Variants of an antibody Fv against a bacterial acyl carrier protein

The target is a bacterial acyl carrier protein (its residues carry no prefix): MTDADIRKAFLGELTQIAPDIDADSVGPDDHLQDDLEIDSMDFLNLVTALHQRLGVDIPESDYPKIATLALAVEYLKARIG

Starting Fv (H: for heavy, L: for light, each chain numbered sequentially): VH: EVQLVESGGGLVQPGGSLRLSCAASGFMFIIFEMNWVRQAPGKGLEWVGQIDDGLFDYTTHYAESVKGRFTISRDDSKNSLYLQMNSLKTEDTAVYYCARIRTRFRAKKQYWGQGTTVTVSS VL: DIVMTQTPLSLSVTPGQPASISCKSSQSLLDDRGYNLLNWVLQKPGQSPQRLIYEASNRDSGVPDRFSGSGSGTDFTLKISRVEAEDVGVYYCMQTYDLVTFGQGTKLEIK

The predicted pose of the binder on its target:
């Protein structure tokens, strides 16, 4: 998958969980909780959704590595098999 | 809702030690850098130091005034931030705040605790 | 270390009148993405600090529109168009470009 495909997948799952978020306005360094204001349950739902869609299991110790769009794309790209 | 609650403040003699704690709730603590800020009586705010999240191997940074005497740590399993203060001086007398402050990037949110008071006096 | 210098250190203002606080940094706070990593923080009497302005000019949620921030690089200004009694406290500029540094604070009083 390309970086663009991974970005689209991430934003697709994010906006499905948090429909108030406009995917086109999400900056690469916007923090999921600090800037996009998703709550802790929605964060966990996103982790589950990414596992189901992309086959990537994200352990809690790796949560800092998906805390922004740019970090998440790098993390997922390295782990999609 | 986000809460930061400091504890462990008190009266201590110069040269003594004290350990402060900050209990965090209402957010995913593990994905945030955390800071200590202090305020001496009648004085302004002074940044004490910060600890990064695990992406940056929990790297710590300190104000020059506290380097070598203070140590910041965190326990992500307990959602807790700590400040170990050694070799205390009278100028360390202050209210100490736990704060969620993101650096190097824009950040739409910032949170502070209520503070805990440390008094260093003979 | 980035040094933050505020002027004035004290203001006494008649209610309804404007107030202006200047903050200068020892180096540019403009990041490579075009954001000024300069914040304004208010500490009301007996309270914890709370941020008012981020990125030099963006108001935090719930902050009245009589507060406005401006400036770029090294020179920044906080303005209150009409000071109210609830605005008393100490105002700090705070940089988050490289770690955290505060200005000395500006005490706002009503005369």
């Amino acid at each position: 998958m390309t970086d663009a495909d991974i970005r689209k997948a991430f934003l697709g799952e994010l906006t499905q969980i948090a429909p108030d978020i406009d995917a086109d306005s999400v900056g690469p360094d916007d923090h999921l909780q600090d800037d996009l204001e998703i709550d802790s349950m929605d964060f966990l739902n996103l982790v589950t959704a990414l596992h189901q869609r992309l086959g990537v299991d994200i352990p809690e110790s790796d949560y800092p590595k998906i805390a922004t769009l740019a970090l998440a794309v790098e993390y997922l790209k390295a782990r999609i098999g | 809702e986000v809460q930061l609650v400091e504890s462990g403040g008190g009266l201590v003699q110069p040269g003594g030690s004290l350990r402060l704690s900050c209990a965090a709730s209402g957010f995913m603590f593990i994905i945030f850098e955390m800071n200590w800020v202090r305020q001496a009586p009648g004085k302004g705010l002074e940044w004490v130091g910060q600890i990064d999240d695990g992406l940056f191997d929990y790297t710590t940074h300190y104000a020059e005034s506290v380097k070598g005497r203070f140590t910041i740590s965190r326990d992500d399993s307990k959602n807790s931030l700590y400040l170990q203060m050694n070799s205390l001086k009278t100028e360390d007398t202050a209210v100490y705040y736990c704060a969620r402050i993101r650096t190097r990037f824009r950040a739409k949110k910032q949170y502070w605790g209520q503070g805990t008071t440390v008094t260093v006096s003979s | 270390d980035i040094v933050m210098t505020q002027t004035p250190l004290s203001l006494s203002v008649t209610p309804g009148q404007p107030a202006s606080i200047s903050c200068k940094s020892s180096q540019s706070l403009l990041d490579d993405r075009g954001y000024n990593l300069l914040n304004w923080v208010l500490q009301k009497p007996g309270q914890s600090p709370q941020r008012l302005i981020y990125e030099a000019s963006n108001r935090d949620s719930g902050v009245p529109d009589r507060f406005s921030g401006s400036g770029s690089g090294t020179d920044f200004t906080l303005k209150i168009s009409r000071v109210e009694a609830e605005d008393v406290g100490v105002y700090y500029c705070m940089q988050t470009y490289d770690l955290v540094t505060f200005g000395q604070g500006t005490k706002l009083e009503i005369k």

All structures and binding effects here come from computation, not from measurement.

Trial 1 combines H:R102H and L:R33K. Should these edits be adopted, the target is predicted to be held far more weakly. In the parent, the best design so far, H:R102 of CDR-H3 forms a salt bridge with D35, hydrogen bonds to the backbone of D29 and lies against the target's H31. L:R33 of CDR-L1 pairs with the charge of D29. Histidine is shorter than arginine and mostly neutral, so it may serve this acidic patch poorly, but the variant cannot be placed reliably and neither edit can be singled out. The starting design remains the parent.

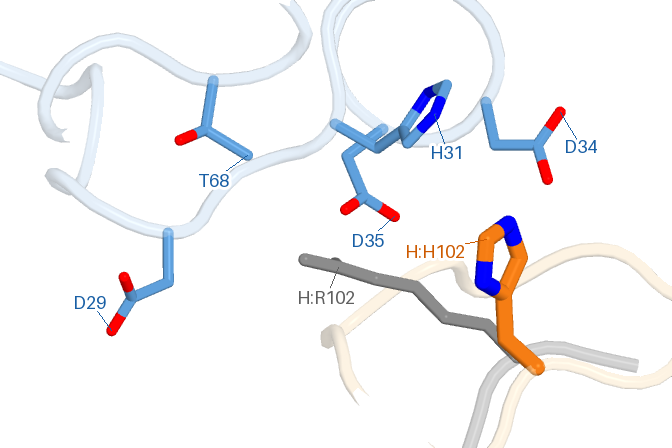
H:R102H near target D29, H31 and D35, with the old side chain in gray, the new one in orange and target residues in blue. The close-ups each come from a single predicted structure, whose polar contacts are dashed; the text follows the consensus of the predictions, so the two can differ.

Trial 2 is H:I30K, in CDR-H1. Here is what it does to this binder: it sharply lowers predicted affinity. H:I30 rests against E60, on a target helix. A lysine might seem a natural partner for that glutamate, yet no dependable binding geometry emerges. The compact, nonpolar surface of isoleucine may matter more here than a possible charge pair. The edit is dropped.

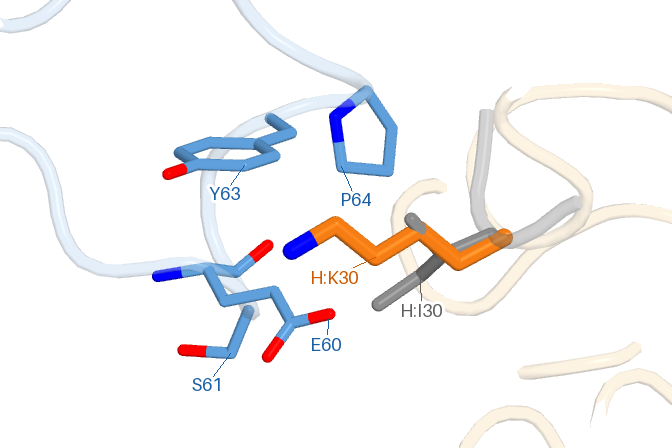
H:I30K laid onto the parent's pose, beside target E60, S61, Y63 and P64.

Trial 3 makes H:R102Y. In this variant, modelled recognition of the target is poorer. Tyrosine could in principle lie against the target's H31, but it has no positive charge to offer D35. The variant's placement is uncertain, so loss of that salt bridge is an inferred cause, though one that also fits the histidine of trial 1. H:R102 stays.

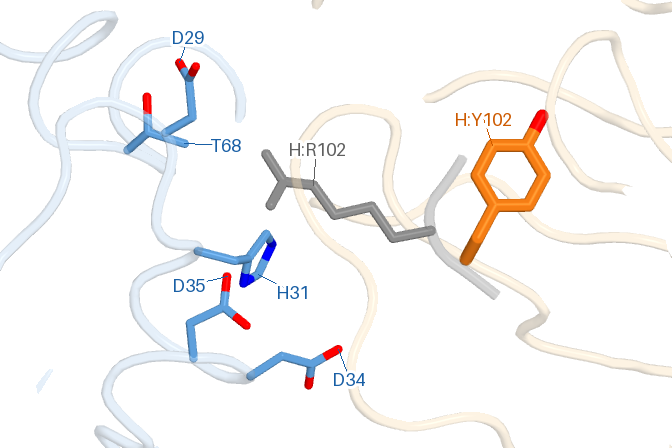
H:R102Y with target D29, H31, D34 and D35.

Trial 4 pairs H:F32Y with L:R33Y. If both are adopted, the hold on the target is expected to weaken. H:F32 of CDR-H1 sits against target H31, Q33 and D34, and tyrosine adds a hydroxyl that needs room and a bonding partner. The light-chain edit removes the charge that pairs with D29. With no trustworthy structure, this trial alone cannot separate the two effects. The parent is unchanged.

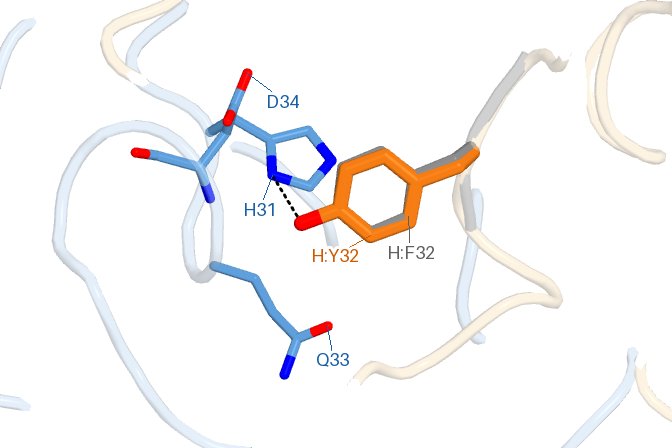
H:F32Y with target H31, Q33 and D34.

Trial 5 takes L:R33Y alone. Its effect on the binder is a large rise in predicted affinity. The salt bridge to D29 gives way to a tyrosine that lies against the loop residues P28 and D29 and hydrogen bonds to D29. Elsewhere, H:K108 gains a backbone hydrogen bond to D34. Aromatic rings sit well against proline, which may be worth more than an ion pair competing with water. The comparison also points to H:F32Y as the liability in trial 4. This variant becomes the parent.

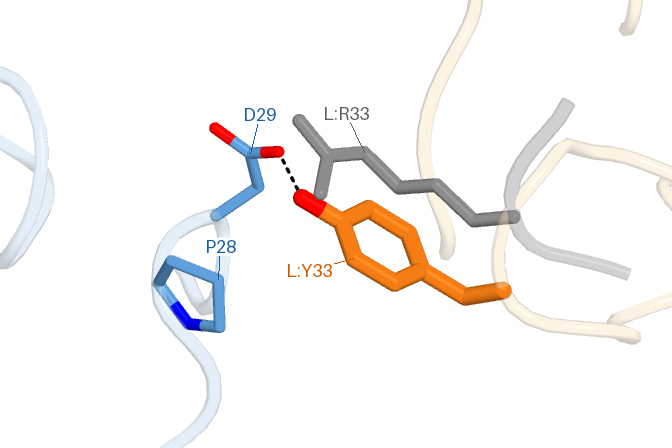
L:R33Y with target P28 and D29.

Trial 6 combines H:I31V and L:Y33M. In this variant, computed recognition is much poorer. In the parent, H:I31 of CDR-H1 touches target H31, Q33, F43, Y63 and P64. Valine, a carbon shorter, keeps the backbone hydrogen bond to the target's H31 but no longer reaches Q33, F43 or P64. L:M33 still meets P28 and loses D29, while H:L55 picks up P64. Both edited sites lose contact, so either could contribute. Neither edit is kept.

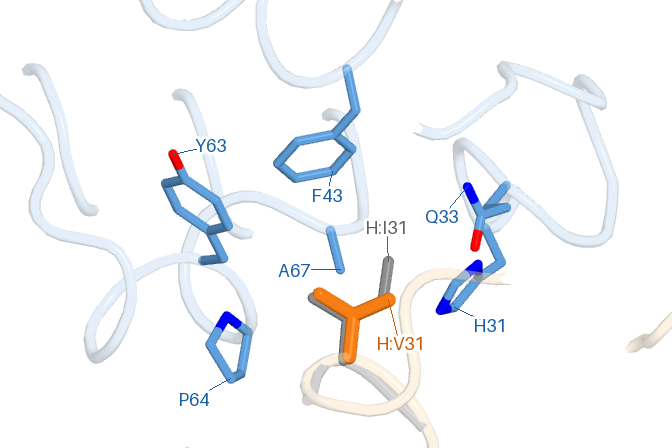
H:I31V among target H31, Q33, F43, Y63 and P64.

Trial 7 is H:I31K. Should it be adopted, the target is expected to be held far less tightly. The edit puts a charge where isoleucine nestles among F43, Y63 and P64. No reliable complex is obtained, but the likely cost is stripping water from a lysine in largely nonpolar surroundings. The parent keeps H:I31.

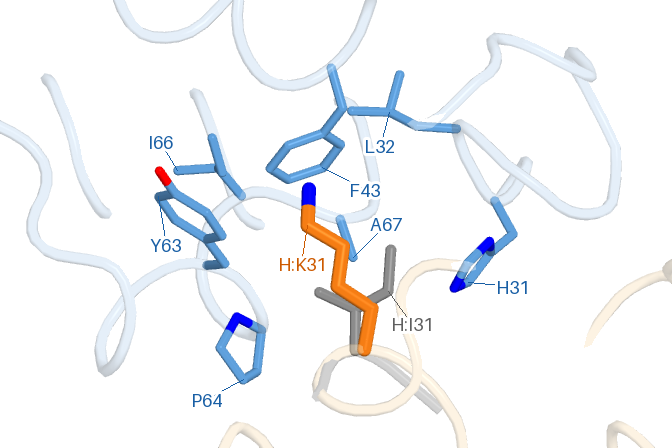
H:I31K overlaid on the parent's pose, among target H31, F43, Y63 and P64.

Trial 8 is H:I30H. Here is its effect: predicted affinity falls steeply. In the current parent, H:I30 lies along E60, Y63 and P64, whereas the histidine variant has no well-defined position on the target. Histidine and lysine are both more polar than isoleucine and differently shaped, which suggests that this helical surface prefers an aliphatic partner. The edit is set aside.

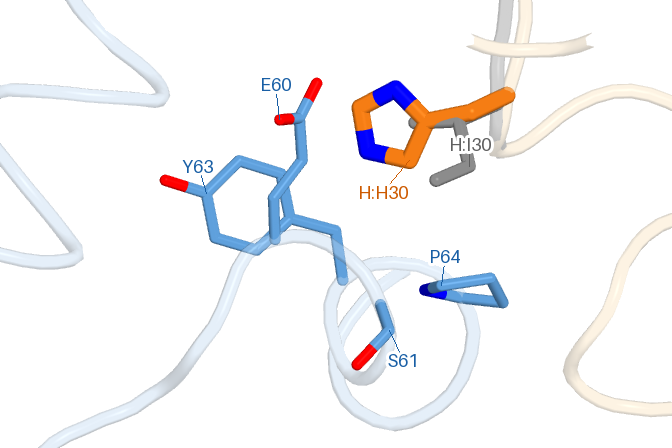
H:I30H superimposed on the parent's pose, beside target E60, Y63 and P64.

Trial 9 makes H:M28L, in CDR-H1. In this variant, recognition is predicted to be poorer. H:M28 extends across the helical residues S40, F43, L44 and Y63 and makes a backbone hydrogen bond to Q33. Leucine keeps that bond and touches Q33, S40 and F43, but loses L44 and Y63. Hydrophobicity alone seems insufficient, since the longer, unbranched methionine reaches parts of the patch that leucine misses. The parent stands.

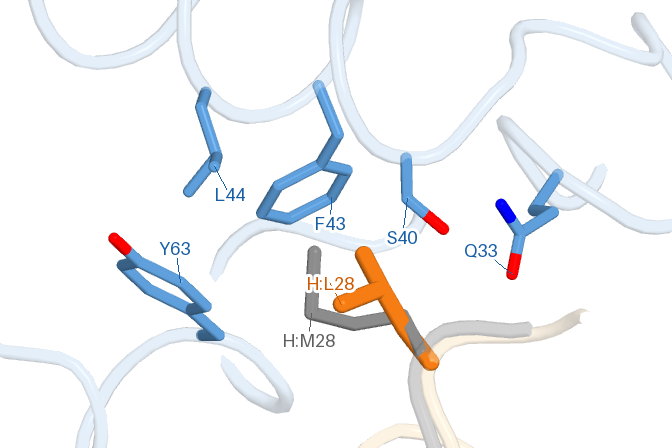
H:M28L with target Q33, S40, F43, L44 and Y63.

Trial 10 puts H:M28S at the same position. If it is adopted, the modelled hold on the target becomes much weaker. Serine is small and polar, with little to offer F43, L44 or Y63. Its contacts cannot be assigned with confidence, but a heavier loss than with leucine fits a need for both reach and nonpolar surface. H:M28 is retained.

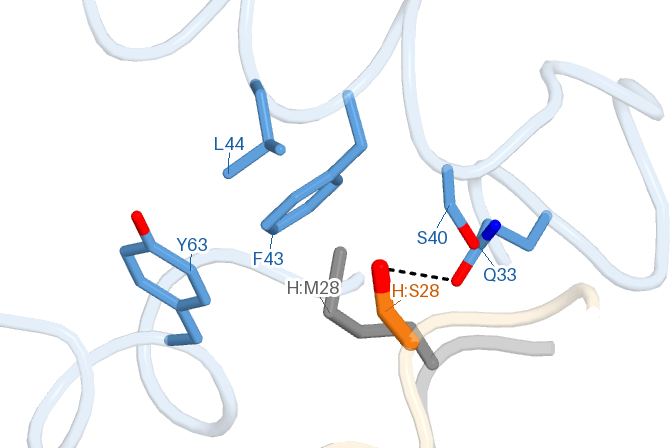
H:M28S with target S40, F43, L44 and Y63.

Trial 11 is H:R106K, in CDR-H3. What this does to the binder is lower its computed affinity greatly. H:R106 only grazes D30 and D35, and lysine preserves its charge, yet the variant finds no convincing way to sit on the target. The contacts do not explain a loss of this size. The edit is dropped.

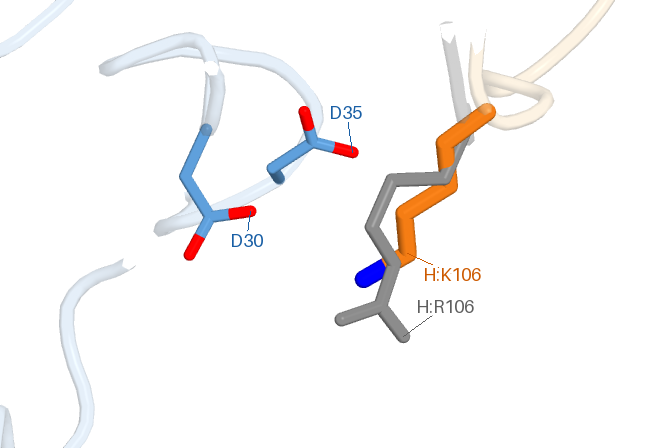
H:R106K with target D30 and D35.

Trial 12 makes H:I31Q. In this variant, predicted recognition is far poorer. Glutamine brings a polar amide to the site lined by F43, Y63 and P64, and the resulting geometry is unresolved. Because glutamine is neutral, charge cannot be the whole problem at this position. Taken with lysine and, more tentatively, valine, it suggests a need for a nonpolar side chain of about isoleucine's size. The parent carries on unchanged.

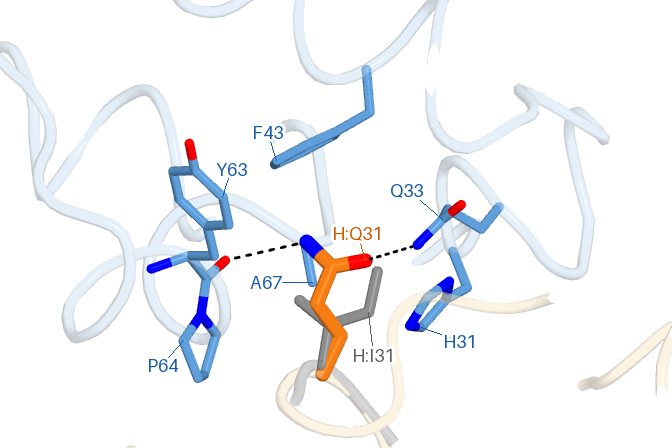
H:I31Q among target H31, F43, Y63, P64 and A67.

Trial 13 combines H:F32W and H:D53K. Should the pair be adopted, the target is predicted to be held much more loosely. In the parent, H:F32 meets target H31 and Q33, and H:D53 of CDR-H2 leans on P64. Tryptophan may be too bulky for its site, while lysine reverses a charge and lengthens the side chain next to P64. There is no dependable structure to show which matters more. Both edits are discarded.

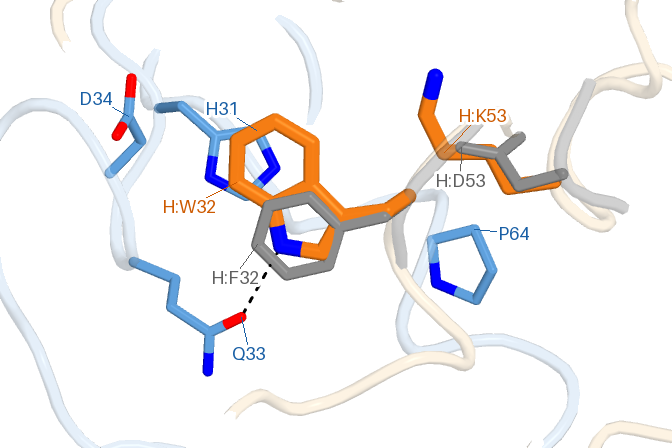
H:F32W and H:D53K with target H31, Q33, D34 and P64.

Trial 14 is H:K108Y, in CDR-H3. Here is what it does: it cuts predicted affinity severely. H:K108 makes backbone hydrogen bonds to D34 and D35 and rests against D35. Tyrosine could in principle keep backbone bonds, so the loss may come from removing a positive charge beside the aspartates or from a ring that disturbs the loop. The variant's placement is too uncertain to decide. H:K108 stays.

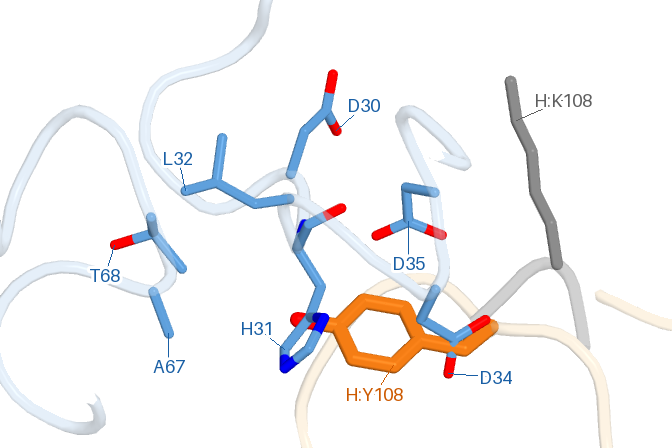
H:K108Y laid onto the parent's pose, near target D30, H31, D34 and D35.

Trial 15 pairs H:F56Y with H:A107S. In this variant, modelled recognition is far better. H:A107 of CDR-H3 only brushes D34 and D35, whereas serine hydrogen bonds to D34, and the neighboring H:R106 now settles against D35. A small hydroxyl suits a carboxylate because it can donate a bond with little added bulk. In CDR-H2, neither H:F56 nor H:Y56 makes lasting contact with the target. The contacts make serine the likelier contributor, but no variant isolates it. Both edits pass into the new parent.

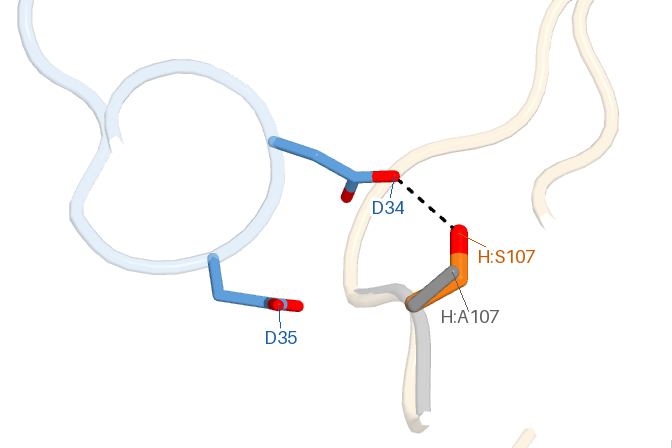
H:A107S with target D34 and D35.

Trial 16 is H:L55A, in CDR-H2. With this edit adopted, the target is expected to be held more tightly. Leucine touches the helical residues K65 and L71. Alanine keeps both and adds P64 despite being smaller, perhaps because it lets the loop approach the target more closely. Elsewhere H:K109 loses its close packing with E37, although their salt bridge remains. The variant becomes the parent.

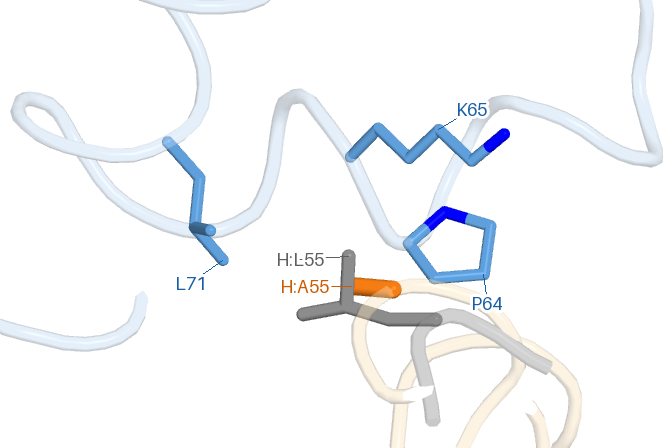
H:L55A with target P64, K65 and L71.

Trial 17 is L:Y33H. Its effect on this binder is to leave predicted affinity about the same. Histidine stays against P28 but gives up tyrosine's contact and hydrogen bond with D29. That bond therefore seems dispensable in this parent, and a ring against the proline may be the more important part of the gain in trial 5. With no clear advantage to the edit, the parent keeps L:Y33.

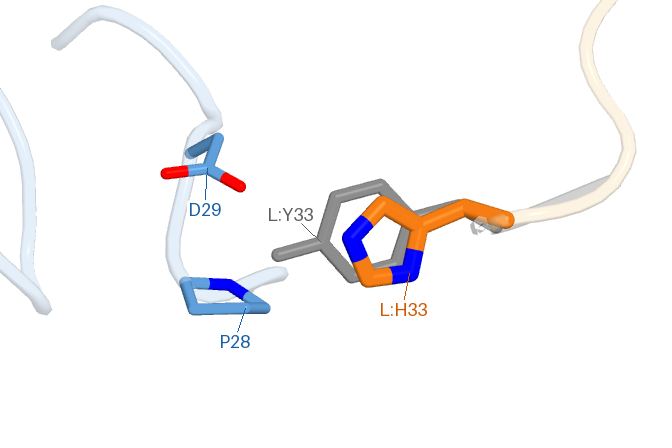
L:Y33H with target P28 and D29.

Trial 18 combines H:D53F and H:A55Y. In this variant, computed recognition is much poorer. Locally the rings add contact: H:F53 keeps P64 and reaches A67, and H:Y55 keeps P64, K65 and L71 while hydrogen bonding to E74. CDR-H1 changes partners, however, with H:M28 trading L44 for Q33, H:I30 trading E60 for Y63, and H:I31 trading F43 for A67. Extra bulk in CDR-H2 may lever CDR-H1 away from its hydrophobic patch, though the share of each edit is unknown. Neither is carried forward.

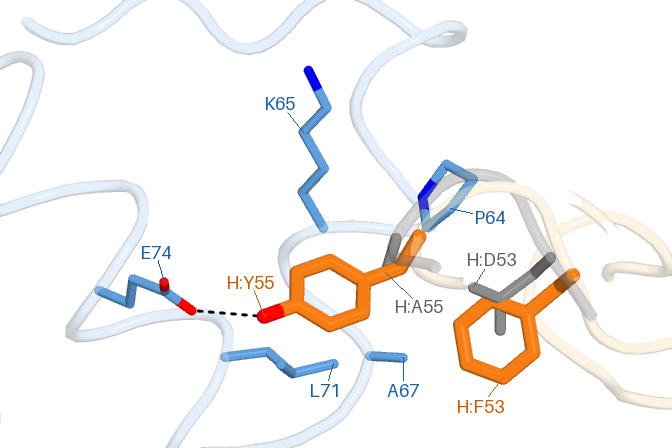
H:D53F and H:A55Y with target P64, K65, A67, L71 and E74.

The best design overall is the variant from trial 16, which carries L:R33Y, H:L55A, H:F56Y and H:A107S. It is predicted to bind far better than the start, and its interface is modelled with confidence.

Final Fv: VH: EVQLVESGGGLVQPGGSLRLSCAASGFMFIIFEMNWVRQAPGKGLEWVGQIDDGAYDYTTHYAESVKGRFTISRDDSKNSLYLQMNSLKTEDTAVYYCARIRTRFRSKKQYWGQGTTVTVSS VL: DIVMTQTPLSLSVTPGQPASISCKSSQSLLDDYGYNLLNWVLQKPGQSPQRLIYEASNRDSGVPDRFSGSGSGTDFTLKISRVEAEDVGVYYCMQTYDLVTFGQGTKLEIK

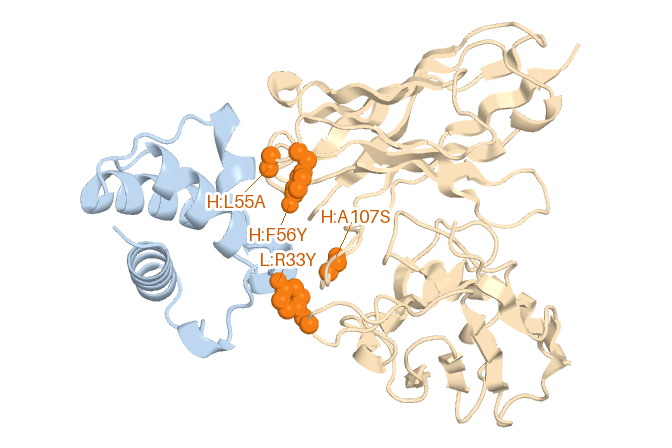
The whole final complex, with the target in pale blue, the binder in pale orange and the side chains that differ from the start as orange spheres.

The predictions favor a binder that meets the target's helical patch around F43, L44, Y63 and P64 with well-fitted nonpolar side chains from CDR-H1. That means a long, flexible methionine at H:28 and isoleucines at H:30 and H:31, with phenylalanine at H:32 against target H31, Q33 and D34. The acidic stretch from D29 to E37 favors positive charges and hydrogen bond donors from CDR-H3: H:R102 pairs with D35, H:K109 pairs with E37, H:R106 and H:K108 lie against D35, and H:S107 bonds to D34. An aromatic ring, tyrosine or histidine, suits L:33 beside P28, and a small residue suits H:55. H:Y56 touches L71 in the final complex, though its contribution is never separated from that of H:S107.

The predictions argue against polar, charged or shorter side chains on the hydrophobic patch, and against replacing H:R102, H:R106 or H:K108, where even the charge-preserving H:R106K fares badly. On the less direct evidence of paired edits, they also disfavor enlarging H:F32 or placing bulky rings at H:53 and H:55 together. New contacts in one loop appear to be a poor trade when they disturb the fit of another.